The target is a carrier domain-containing protein from Pseudoalteromonas rubra, possibly a single domain of a larger chain.

Target sequence: MKSEIENLPFYRVLCEAIENVQAESLSVFTSLESEDDLHNMSIQRLGLDSVQIFELVGNIEDLFSITLSDAQVFECKTLGELRSLCEENGVC

Its binding site is mostly helical. The hydrophobic Val51, Phe54 and Leu63 lie among polar residues such as Asn20 and Asn59 and the acidic Glu16, Glu55, Glu61, Asp62 and Asp70.

The binder is a nanobody, numbered sequentially rather than by an antibody scheme.

Starting design: QVQLVESGGGVVQAGGSLRLSCAASGSNFRPLNMAWYRQAPGNVRRLVAAIRSKSGFTNYEDSVRGRFTISRDNAENTVSLQMNSLKPEDTAIYYCNVSYRDLGERRLFRSWGQGTQVTVSS

Co-folded model of the target and the binder:
Amino acid sequence: MKSEIENLPFYRVLCEAIENVQAESLSVFTSLESEDDLHNMSIQRLGLDSVQIFELVGNIEDLFSITLSDAQVFECKTLGELRSLCEENGVC
Amino acid sequence: QVQLVESGGGVVQAGGSLRLSCAASGSNFRPLNMAWYRQAPGNVRRLVAAIRSKSGFTNYEDSVRGRFTISRDNAENTVSLQMNSLKPEDTAIYYCNVSYRDLGERRLFRSWGQGTQVTVSS
């Protein structure tokens, strides 16, 4: 999965944003077997508290040059939903 | 890479105030998230307050909300924490934390300060 993530631009950048906040959270990606597993992964599996989510949103906004509503991010349950939210806000 | 210098810690009586300051220095970087953490003896380091450098949005630990105010000066790359109505349970080492983008490498980094002691006596 790690080499496949490098070919998925959104998730590659997302992993950089996560690593800055809590590198240990990246371990959940090593067991994934498909792109669908990645899209369906629950954000809660990252094990981030509310402060870390606040920082993650800021990292995402900077790395993608977009603005997100914290409320809309909070409503996302999966990484695929987070990707869709980012795409709706300008991520290519 | 980016170095952080904290100041403003000290000893104060309960009900008093202190202002912590943290200056980030380095070349060719942009701060993203700036924060203060604290660690009391025997405890883990925990967030006190955070501010997004660009938007100015803030987040506070519940126990300090209304008493502490985080602010930043983007021109000076400085984050400050105004601490009012201090209580003995606020006694801790306070650490500045800054996440930033290195504009040359185009990567995210995170730096911690050395810590400054705040002691609130009853």

Every structure and binding outcome here is computed, not measured. Each round mutates the working design, meaning the best binder so far, and is compared with it.

## Round 1: positions 32 and 52

Do Leu32Ile and Arg52Asp compromise binding?

Prediction: No, binding is about intact, but the working design stays unchanged. In CDR2, Arg52 packs against target Phe54, hydrogen-bonds to its backbone and forms salt bridges with Glu61 and Asp70. Aspartate keeps only the Phe54 packing and puts a negative charge near Asp70. In CDR1, residue 32 leaves target Asp62 and grazes Phe54. The binder shifts, and new contacts, including a hydrogen bond from its Tyr37 to target Asp49, may compensate.

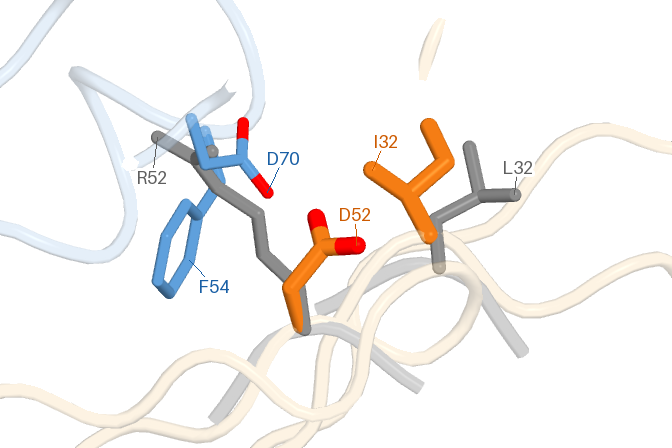
Arg52Asp and Leu32Ile near target Phe54 and Asp70, with the old binder laid onto the new pose, old side chains gray, new ones orange and target residues blue. Each close-up shows one of several predicted models, with close polar atoms joined by dashes; the discussion ignores those that don't recur across predictions.

## Round 2: positions 32 and 54

Do Leu32Ile and Lys54Arg give the target a stronger partner?

Prediction: Yes, a far stronger one, and both mutations enter the working design. Ile32 keeps leucine's contact with target Asp62 and adds Gly58. In CDR2, Lys54 makes no steady contact, whereas arginine rests against target Ser65 and hydrogen-bonds to the Ile66 backbone. Ile32's branched shape and arginine's longer reach could each contribute.

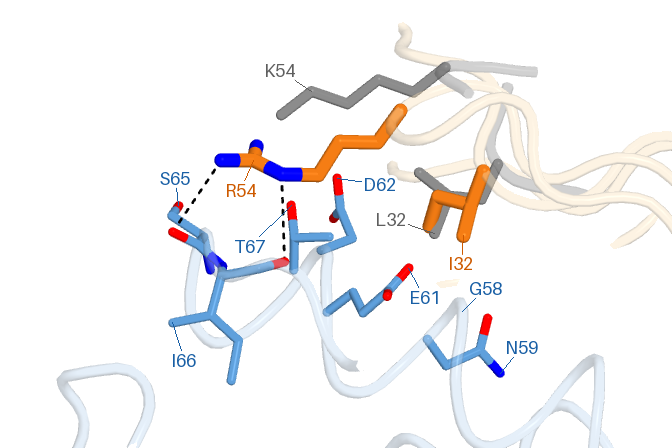
Leu32Ile and Lys54Arg with target Gly58, Asp62, Ser65 and Ile66.

## Round 3: positions 50 and 57

If we introduce Ala50Tyr and Phe57His, does binding go down?

Prediction: Yes, it drops, so neither is kept. Both lie in CDR2. Tyr50 retains alanine's packing on target Phe54, adding a hydrogen bond to its backbone and contact with Glu55. However, His57 only brushes target Asp70, where phenylalanine packs, and binder Arg54 loses target Ser65. Crowding by tyrosine or poorer coverage by histidine may outweigh the gains.

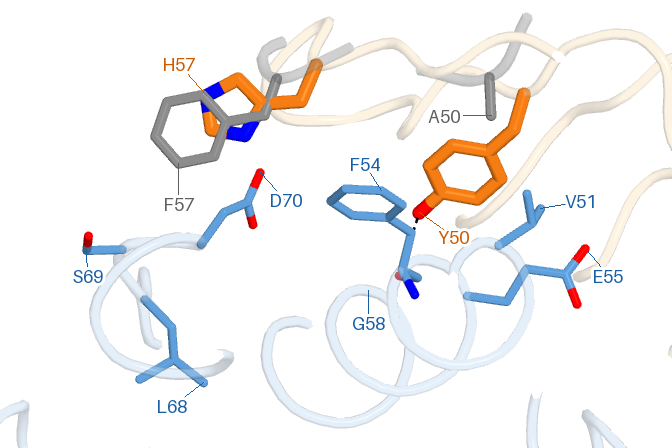
Ala50Tyr and Phe57His with target Phe54, Glu55 and Asp70.

## Round 4: positions 108 and 110

Should Leu108Ile and Arg110Ser go forward into affinity maturation?

Prediction: They are optional, as binding seems unaffected, and they are left out. In CDR3, Ile108 preserves packing on target Asn20, Asn59 and Leu63, but leaves Glu16 and moves its backbone hydrogen bond to Asn20. Ser110 gives up arginine's hydrogen bonds to target Asn20 and salt bridge with Glu55. The contacts do not explain why this costs so little.

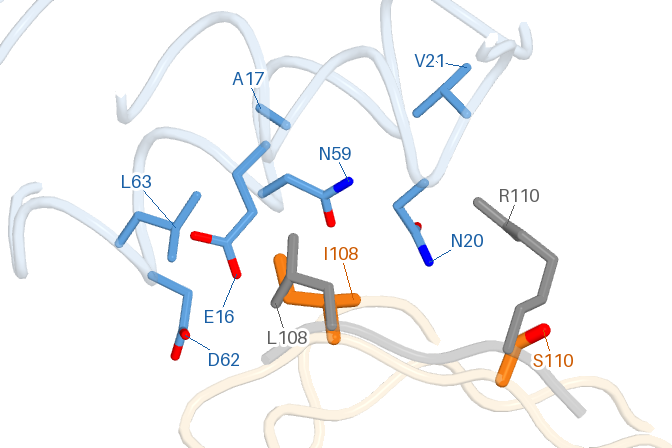
Leu108Ile and Arg110Ser with target Glu16, Asn20, Asn59 and Leu63.

## Round 5: positions 32 and 52

Compared with the working design, do Ile32Tyr and Arg52Ile improve binding?

Prediction: No, binding is on a par, and neither is adopted. Tyr32 trades packing on target Gly58 and Asp62 for a hydrogen bond to the Phe54 backbone. Ile52 packs on that phenylalanine but cannot form salt bridges. The binder moves and its Tyr37 again finds target Asp49, so an alternative fit may offset the losses.

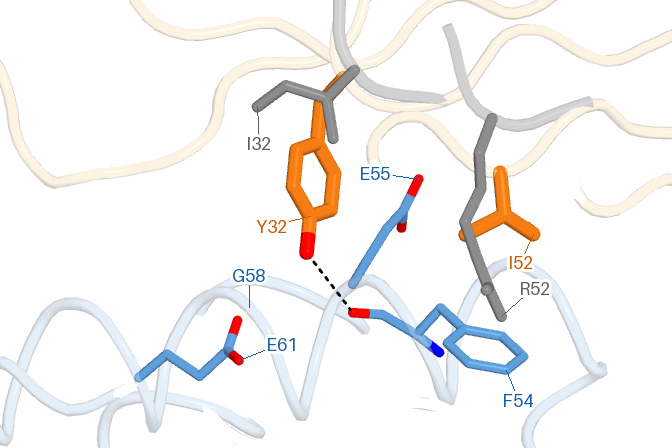
Arg52Ile and Ile32Tyr near target Phe54, Gly58 and Glu61, with the old binder laid onto the new pose.

## Round 6: positions 52 and 101

Is binding compromised by Arg52Ser and Arg101Tyr?

Prediction: Yes, severely, and the pair is dropped. No reliable pose emerges, so the new contacts are unknown. The mutations remove Arg52's salt bridges to target Glu61 and Asp70 and the bridge from Arg101, in CDR3, to target Asp62. Losing both charges may be too much against this acidic surface.

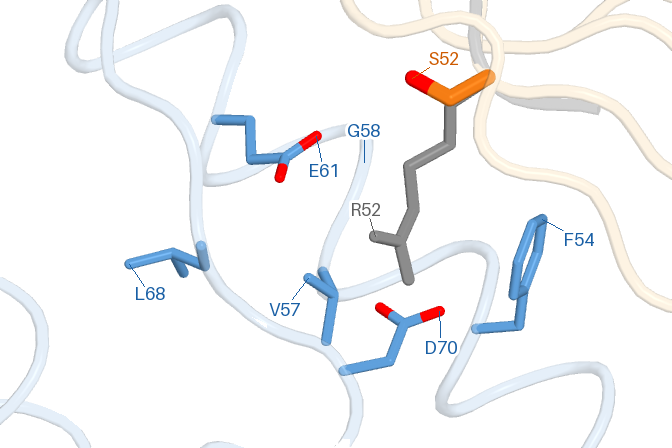
Arg52Ser near target Phe54, Glu61 and Asp70, with the variant laid onto the earlier design's pose.

## Round 7: positions 28 and 101

Do Asn28Asp and Arg101Phe make a stronger partner for the target?

Prediction: Yes, a stronger partner, and both are carried forward. Residue 28 in CDR1 has no lasting target contact in either form. Phe101 exchanges the salt bridge with target Asp62 for packing on Leu63. That hydrophobic contact is a plausible source of the gain, although Asp28 could help indirectly.

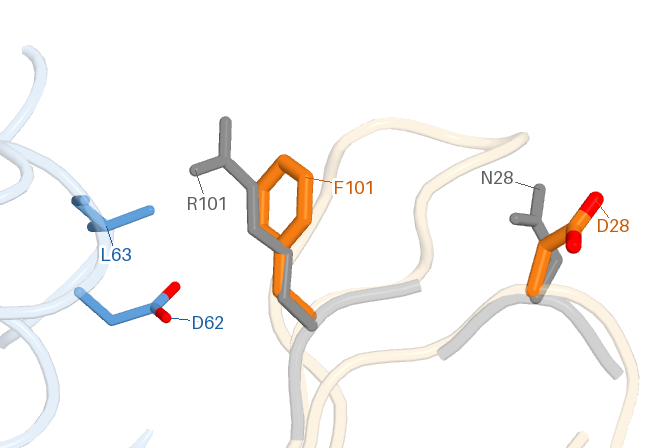
Arg101Phe and Asn28Asp with target Asp62 and Leu63.

## Round 8: positions 52 and 107

With Arg52Asn and Arg107Thr, does binding go down?

Prediction: Yes, it drops sharply, and the working design stands. The variant cannot be placed with confidence. Arg107 in CDR3 only skims target Glu16, whereas Arg52 engages target Phe54, Val57 and Asp70. Shortening and neutralizing residue 52 therefore seems the likelier cause.

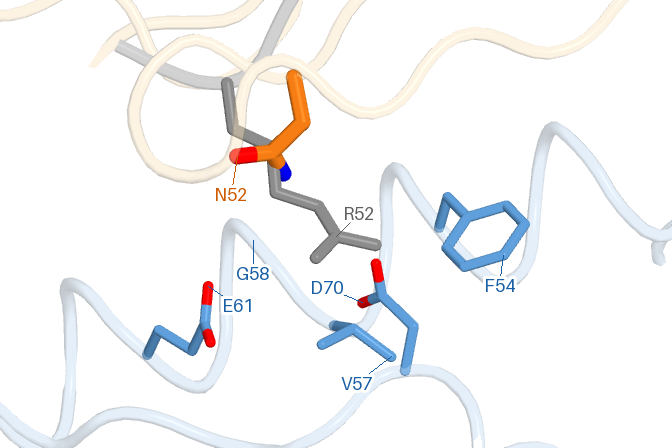
Arg52Asn with target Phe54, Val57 and Asp70.

## Round 9: positions 32 and 52

Do Ile32Leu and Arg52Lys belong in affinity maturation?

Prediction: No, they seem to undermine binding badly and are discarded. The pose is too uncertain to show what replaces Ile32 on target Gly58 and Asp62, or Arg52 on target Phe54 and Asp70. Lysine keeps the charge but lacks arginine's flat, hydrogen-bonding tip. Charge alone may be insufficient, though the return to leucine could also matter.

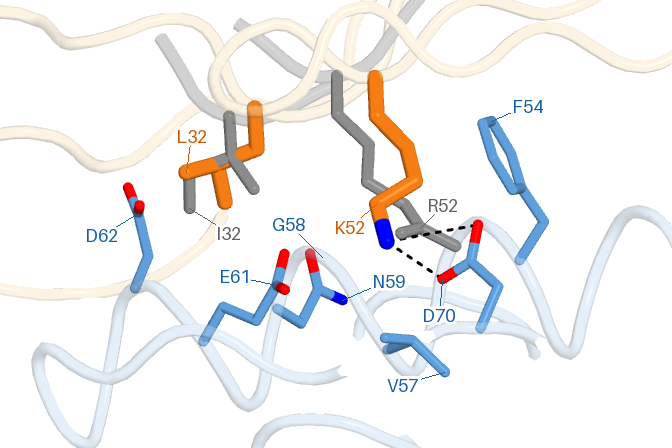
Arg52Lys and Ile32Leu with target Phe54, Gly58, Asp62 and Asp70.

## Round 10: positions 50 and 51

Does the version with Ala50Tyr and Ile51Met bind better than the working design?

Prediction: No, binding declines steeply, and neither is retained. Beforehand, Ala50 packs against target Phe54 and its CDR2 neighbor Ile51 hardly reaches it. Afterward there is no dependable pose. Tyr50 now features in two setbacks, suggesting that this position has little room, although it is never tested alone.

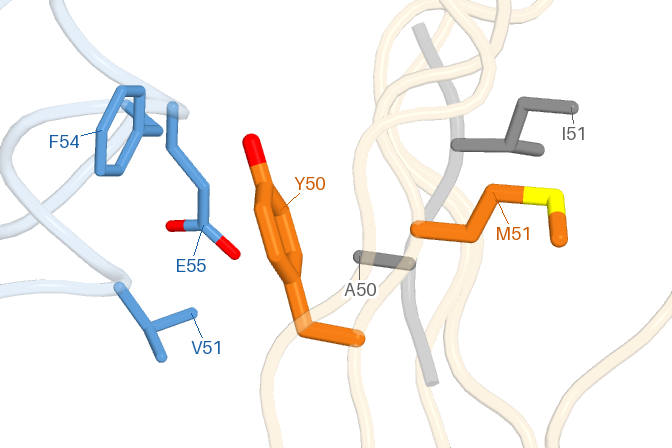
Ala50Tyr and Ile51Met with target Val51, Phe54 and Glu55.

## Round 11: positions 52 and 58

Do Arg52Trp and Thr58Asn compromise binding?

Prediction: Yes, greatly, so both are set aside. No trustworthy complex results. Tryptophan could in principle pack on target Phe54, but it is rigid and cannot reproduce arginine's salt bridge with Asp70. Thr58 in CDR2 has only marginal contact with target Phe54, making its share of the loss unclear.

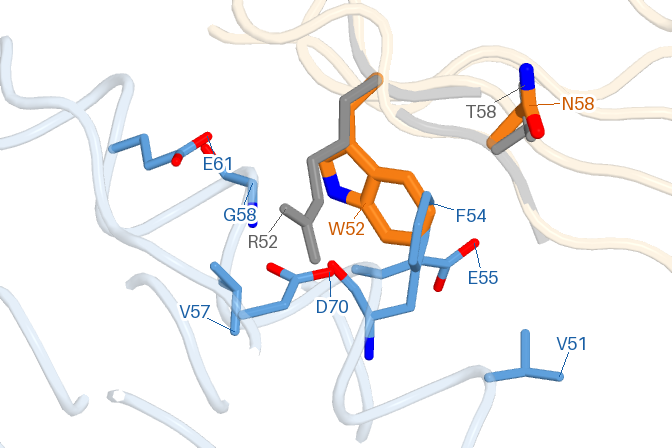
Arg52Trp and Thr58Asn near target Phe54 and Asp70, with the variant laid onto the earlier design's pose.

## Round 12: positions 52 and 59

Would Arg52Asn and Asn59Trp give the target a stronger partner?

Prediction: No, a far weaker one, and the working design remains. Asn52 loses the salt bridge to target Asp70 and scarcely meets Phe54. Binder residue 59, in CDR2, also stops packing on target Phe54, with tryptophan merely grazing target Ser50. Loosening the hold on this ring from two positions probably contributes.

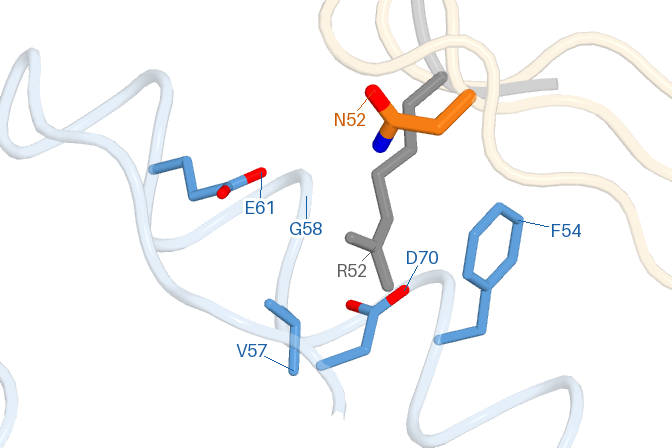
Arg52Asn with target Phe54, Val57 and Asp70.

## Round 13: positions 33 and 108

If we introduce Asn33Leu and Leu108Val, does binding fall?

Prediction: No, it holds steady, and the pair is not taken up. In CDR1, Asn33 hydrogen-bonds to target Asn59 and the Glu55 backbone, while leucine simply packs on Phe54 and Glu55. The shorter Val108 keeps target Asn20 but loses Glu16, Asn59 and Leu63. New contacts from binder Ile32 and Arg52 may balance these losses.

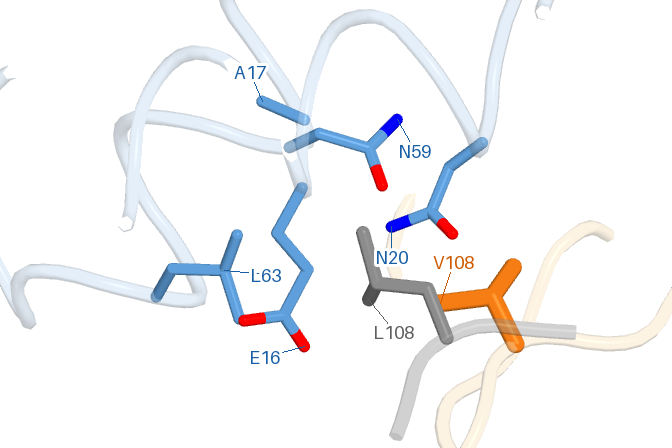
Leu108Val with target Glu16, Asn20, Asn59 and Leu63.

## Round 14: positions 32 and 33

Should Ile32Leu and Asn33Lys go into affinity maturation?

Prediction: No, they appear to weaken binding greatly and are left behind. No convincing pose is found. Ile32 and Asn33 sit against the target helix bearing Glu55, Gly58 and Asn59. Lysine might seem suited to Glu55, but may be too long and polar for this spot, and the effect of Leu32 cannot be separated.

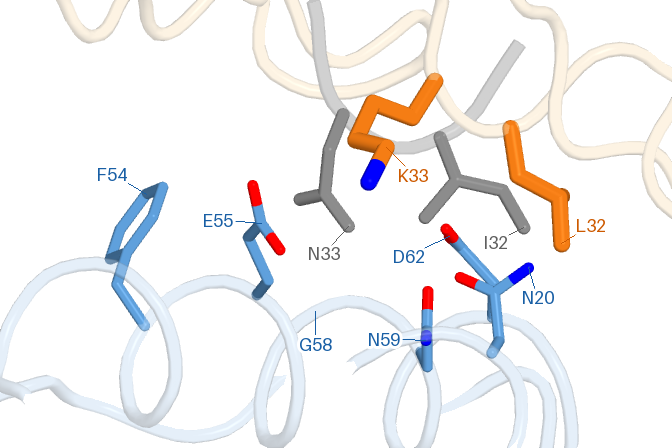
Asn33Lys and Ile32Leu with target Glu55, Gly58, Asn59 and Asp62.

## Round 15: positions 52 and 108

Relative to the working design, is binding improved by Arg52Ser and Leu108Tyr?

Prediction: No, it declines sharply, and neither is kept. Ser52 packs on target Phe54 but loses Val57 and Asp70. Tyr108 hydrogen-bonds to target Asn59 while abandoning leucine's contacts with Glu16, Asn20 and Leu63. The binder shifts and its Tyr37 reaches target Asp49, so that contact alone evidently cannot make up for such losses.

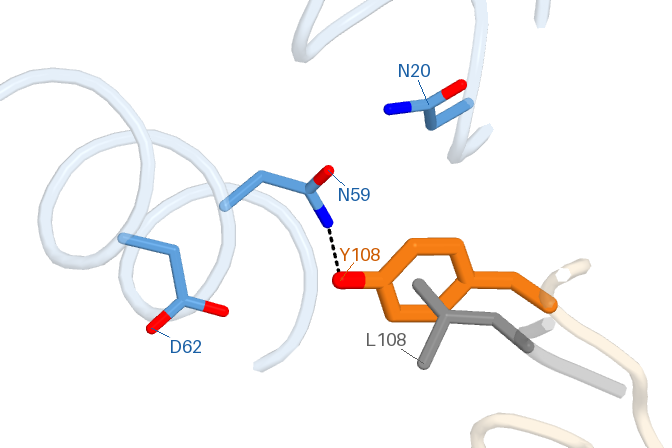
Leu108Tyr near target Asn20, Asn59 and Asp62, with the old binder laid onto the new pose.

## Round 16: positions 33 and 101

Is binding compromised by Asn33Gln and Phe101Trp?

Prediction: Yes, it is weaker, and the working design is unchanged. Trp101 packs on target Leu63 as phenylalanine does. Gln33 stays against target Glu55 but loses both of asparagine's hydrogen bonds. Leucine loses them too without an overall penalty, so the trouble may be an unsatisfied polar group or tryptophan's bulk.

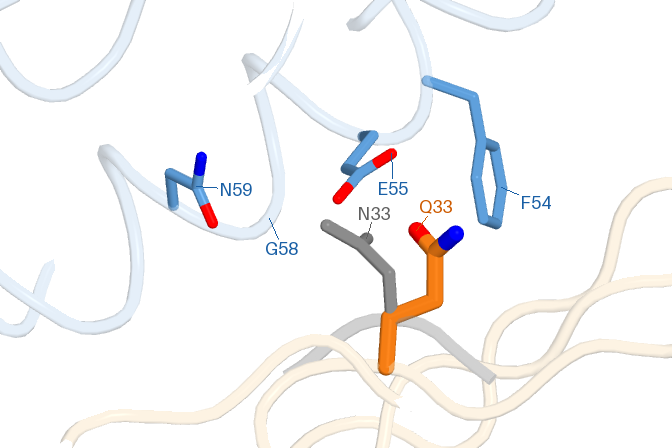
Asn33Gln with target Phe54, Glu55 and Asn59.

## Round 17: positions 33 and 107

Do Asn33Ala and Arg107Lys offer the target a stronger partner?

Prediction: Yes, a stronger one, and both join the working design. Ala33 gives up the hydrogen bonds and only brushes target Phe54 and Glu55. Residue 107 stays peripheral, moving from target Glu16 to Asn20. The binder resettles, with its Ile32 packing on target Glu55, its Arg52 on target Asp70, and its Arg54 hydrogen-bonding to the target's Leu68 backbone. The small alanine may permit this fit, though neither mutation is isolated.

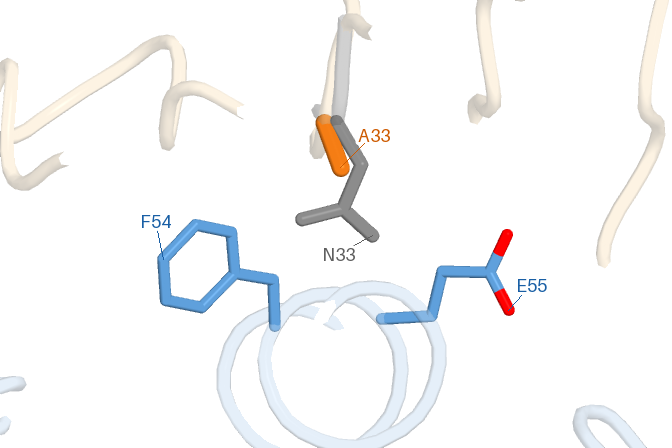
Asn33Ala near target Phe54 and Glu55, with the old binder laid onto the new pose.

## Round 18: positions 99 and 108

With Ser99Arg and Leu108Ile, does binding go down?

Prediction: Yes, it drops steeply, and both are rejected. In CDR3, Ser99 hydrogen-bonds to target Glu55, whereas arginine packs there and bonds to target Asn59 instead. Ile108 keeps target Asn20 and swaps Glu55 for Asn59 and Leu63. The pose shifts, breaking binder Arg54's salt bridge with target Glu61. Since Ile108 is tolerated in round 4, albeit in an earlier design, arginine's bulk is the likelier cause.

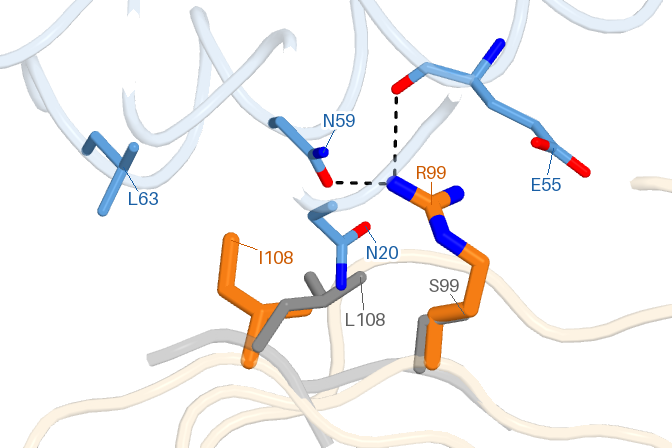
Leu108Ile and Ser99Arg near target Asn20, Glu55, Asn59 and Leu63, with the old binder laid onto the new pose.

## What this target wants

The best design comes from round 17 and carries Asn28Asp, Leu32Ile, Asn33Ala, Lys54Arg, Arg101Phe and Arg107Lys. It is predicted to bind far better than the start, with moderate confidence in the modelled interface.

Final design: QVQLVESGGGVVQAGGSLRLSCAASGSDFRPIAMAWYRQAPGNVRRLVAAIRSRSGFTNYEDSVRGRFTISRDNAENTVSLQMNSLKPEDTAIYYCNVSYFDLGERKLFRSWGQGTQVTVSS

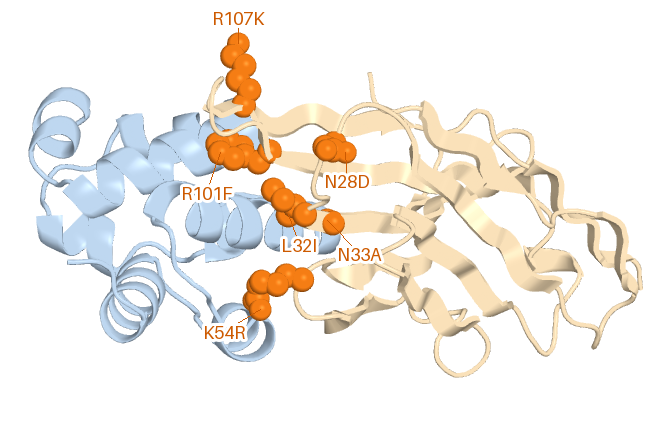
The whole final complex, with the target pale blue, the binder pale orange and side chains that differ from the start as orange spheres.

The predictions favor a CDR2 that covers target Phe54 with Ala50, Arg52 and Phe57, while its Arg52 and Arg54 both form salt bridges with target Glu61 and Asp70. In CDR1, they favor Ile32 against target Glu55 and Gly58, with a small nonpolar residue at 33 beside it. In CDR3, they favor Phe101 on target Leu63, a small hydrogen-bonding Ser99 at target Glu55, and an aliphatic residue at 108 against target Asn20. Binder Arg30, Arg106 and Arg110 add salt bridges to target Asp62, Glu16 and Glu55, respectively, though Arg110 appears replaceable in an earlier design.

The predictions argue against tyrosine at binder position 50, long polar side chains at 33 and arginine at 99. They also discourage replacing Arg52, since such variants at best break even in a shifted pose and usually fare far worse. Because mutations come in pairs, these preferences are inferences. Overall, the predictions favor positive charge where it fits this acidic site, combined with well-sized nonpolar side chains.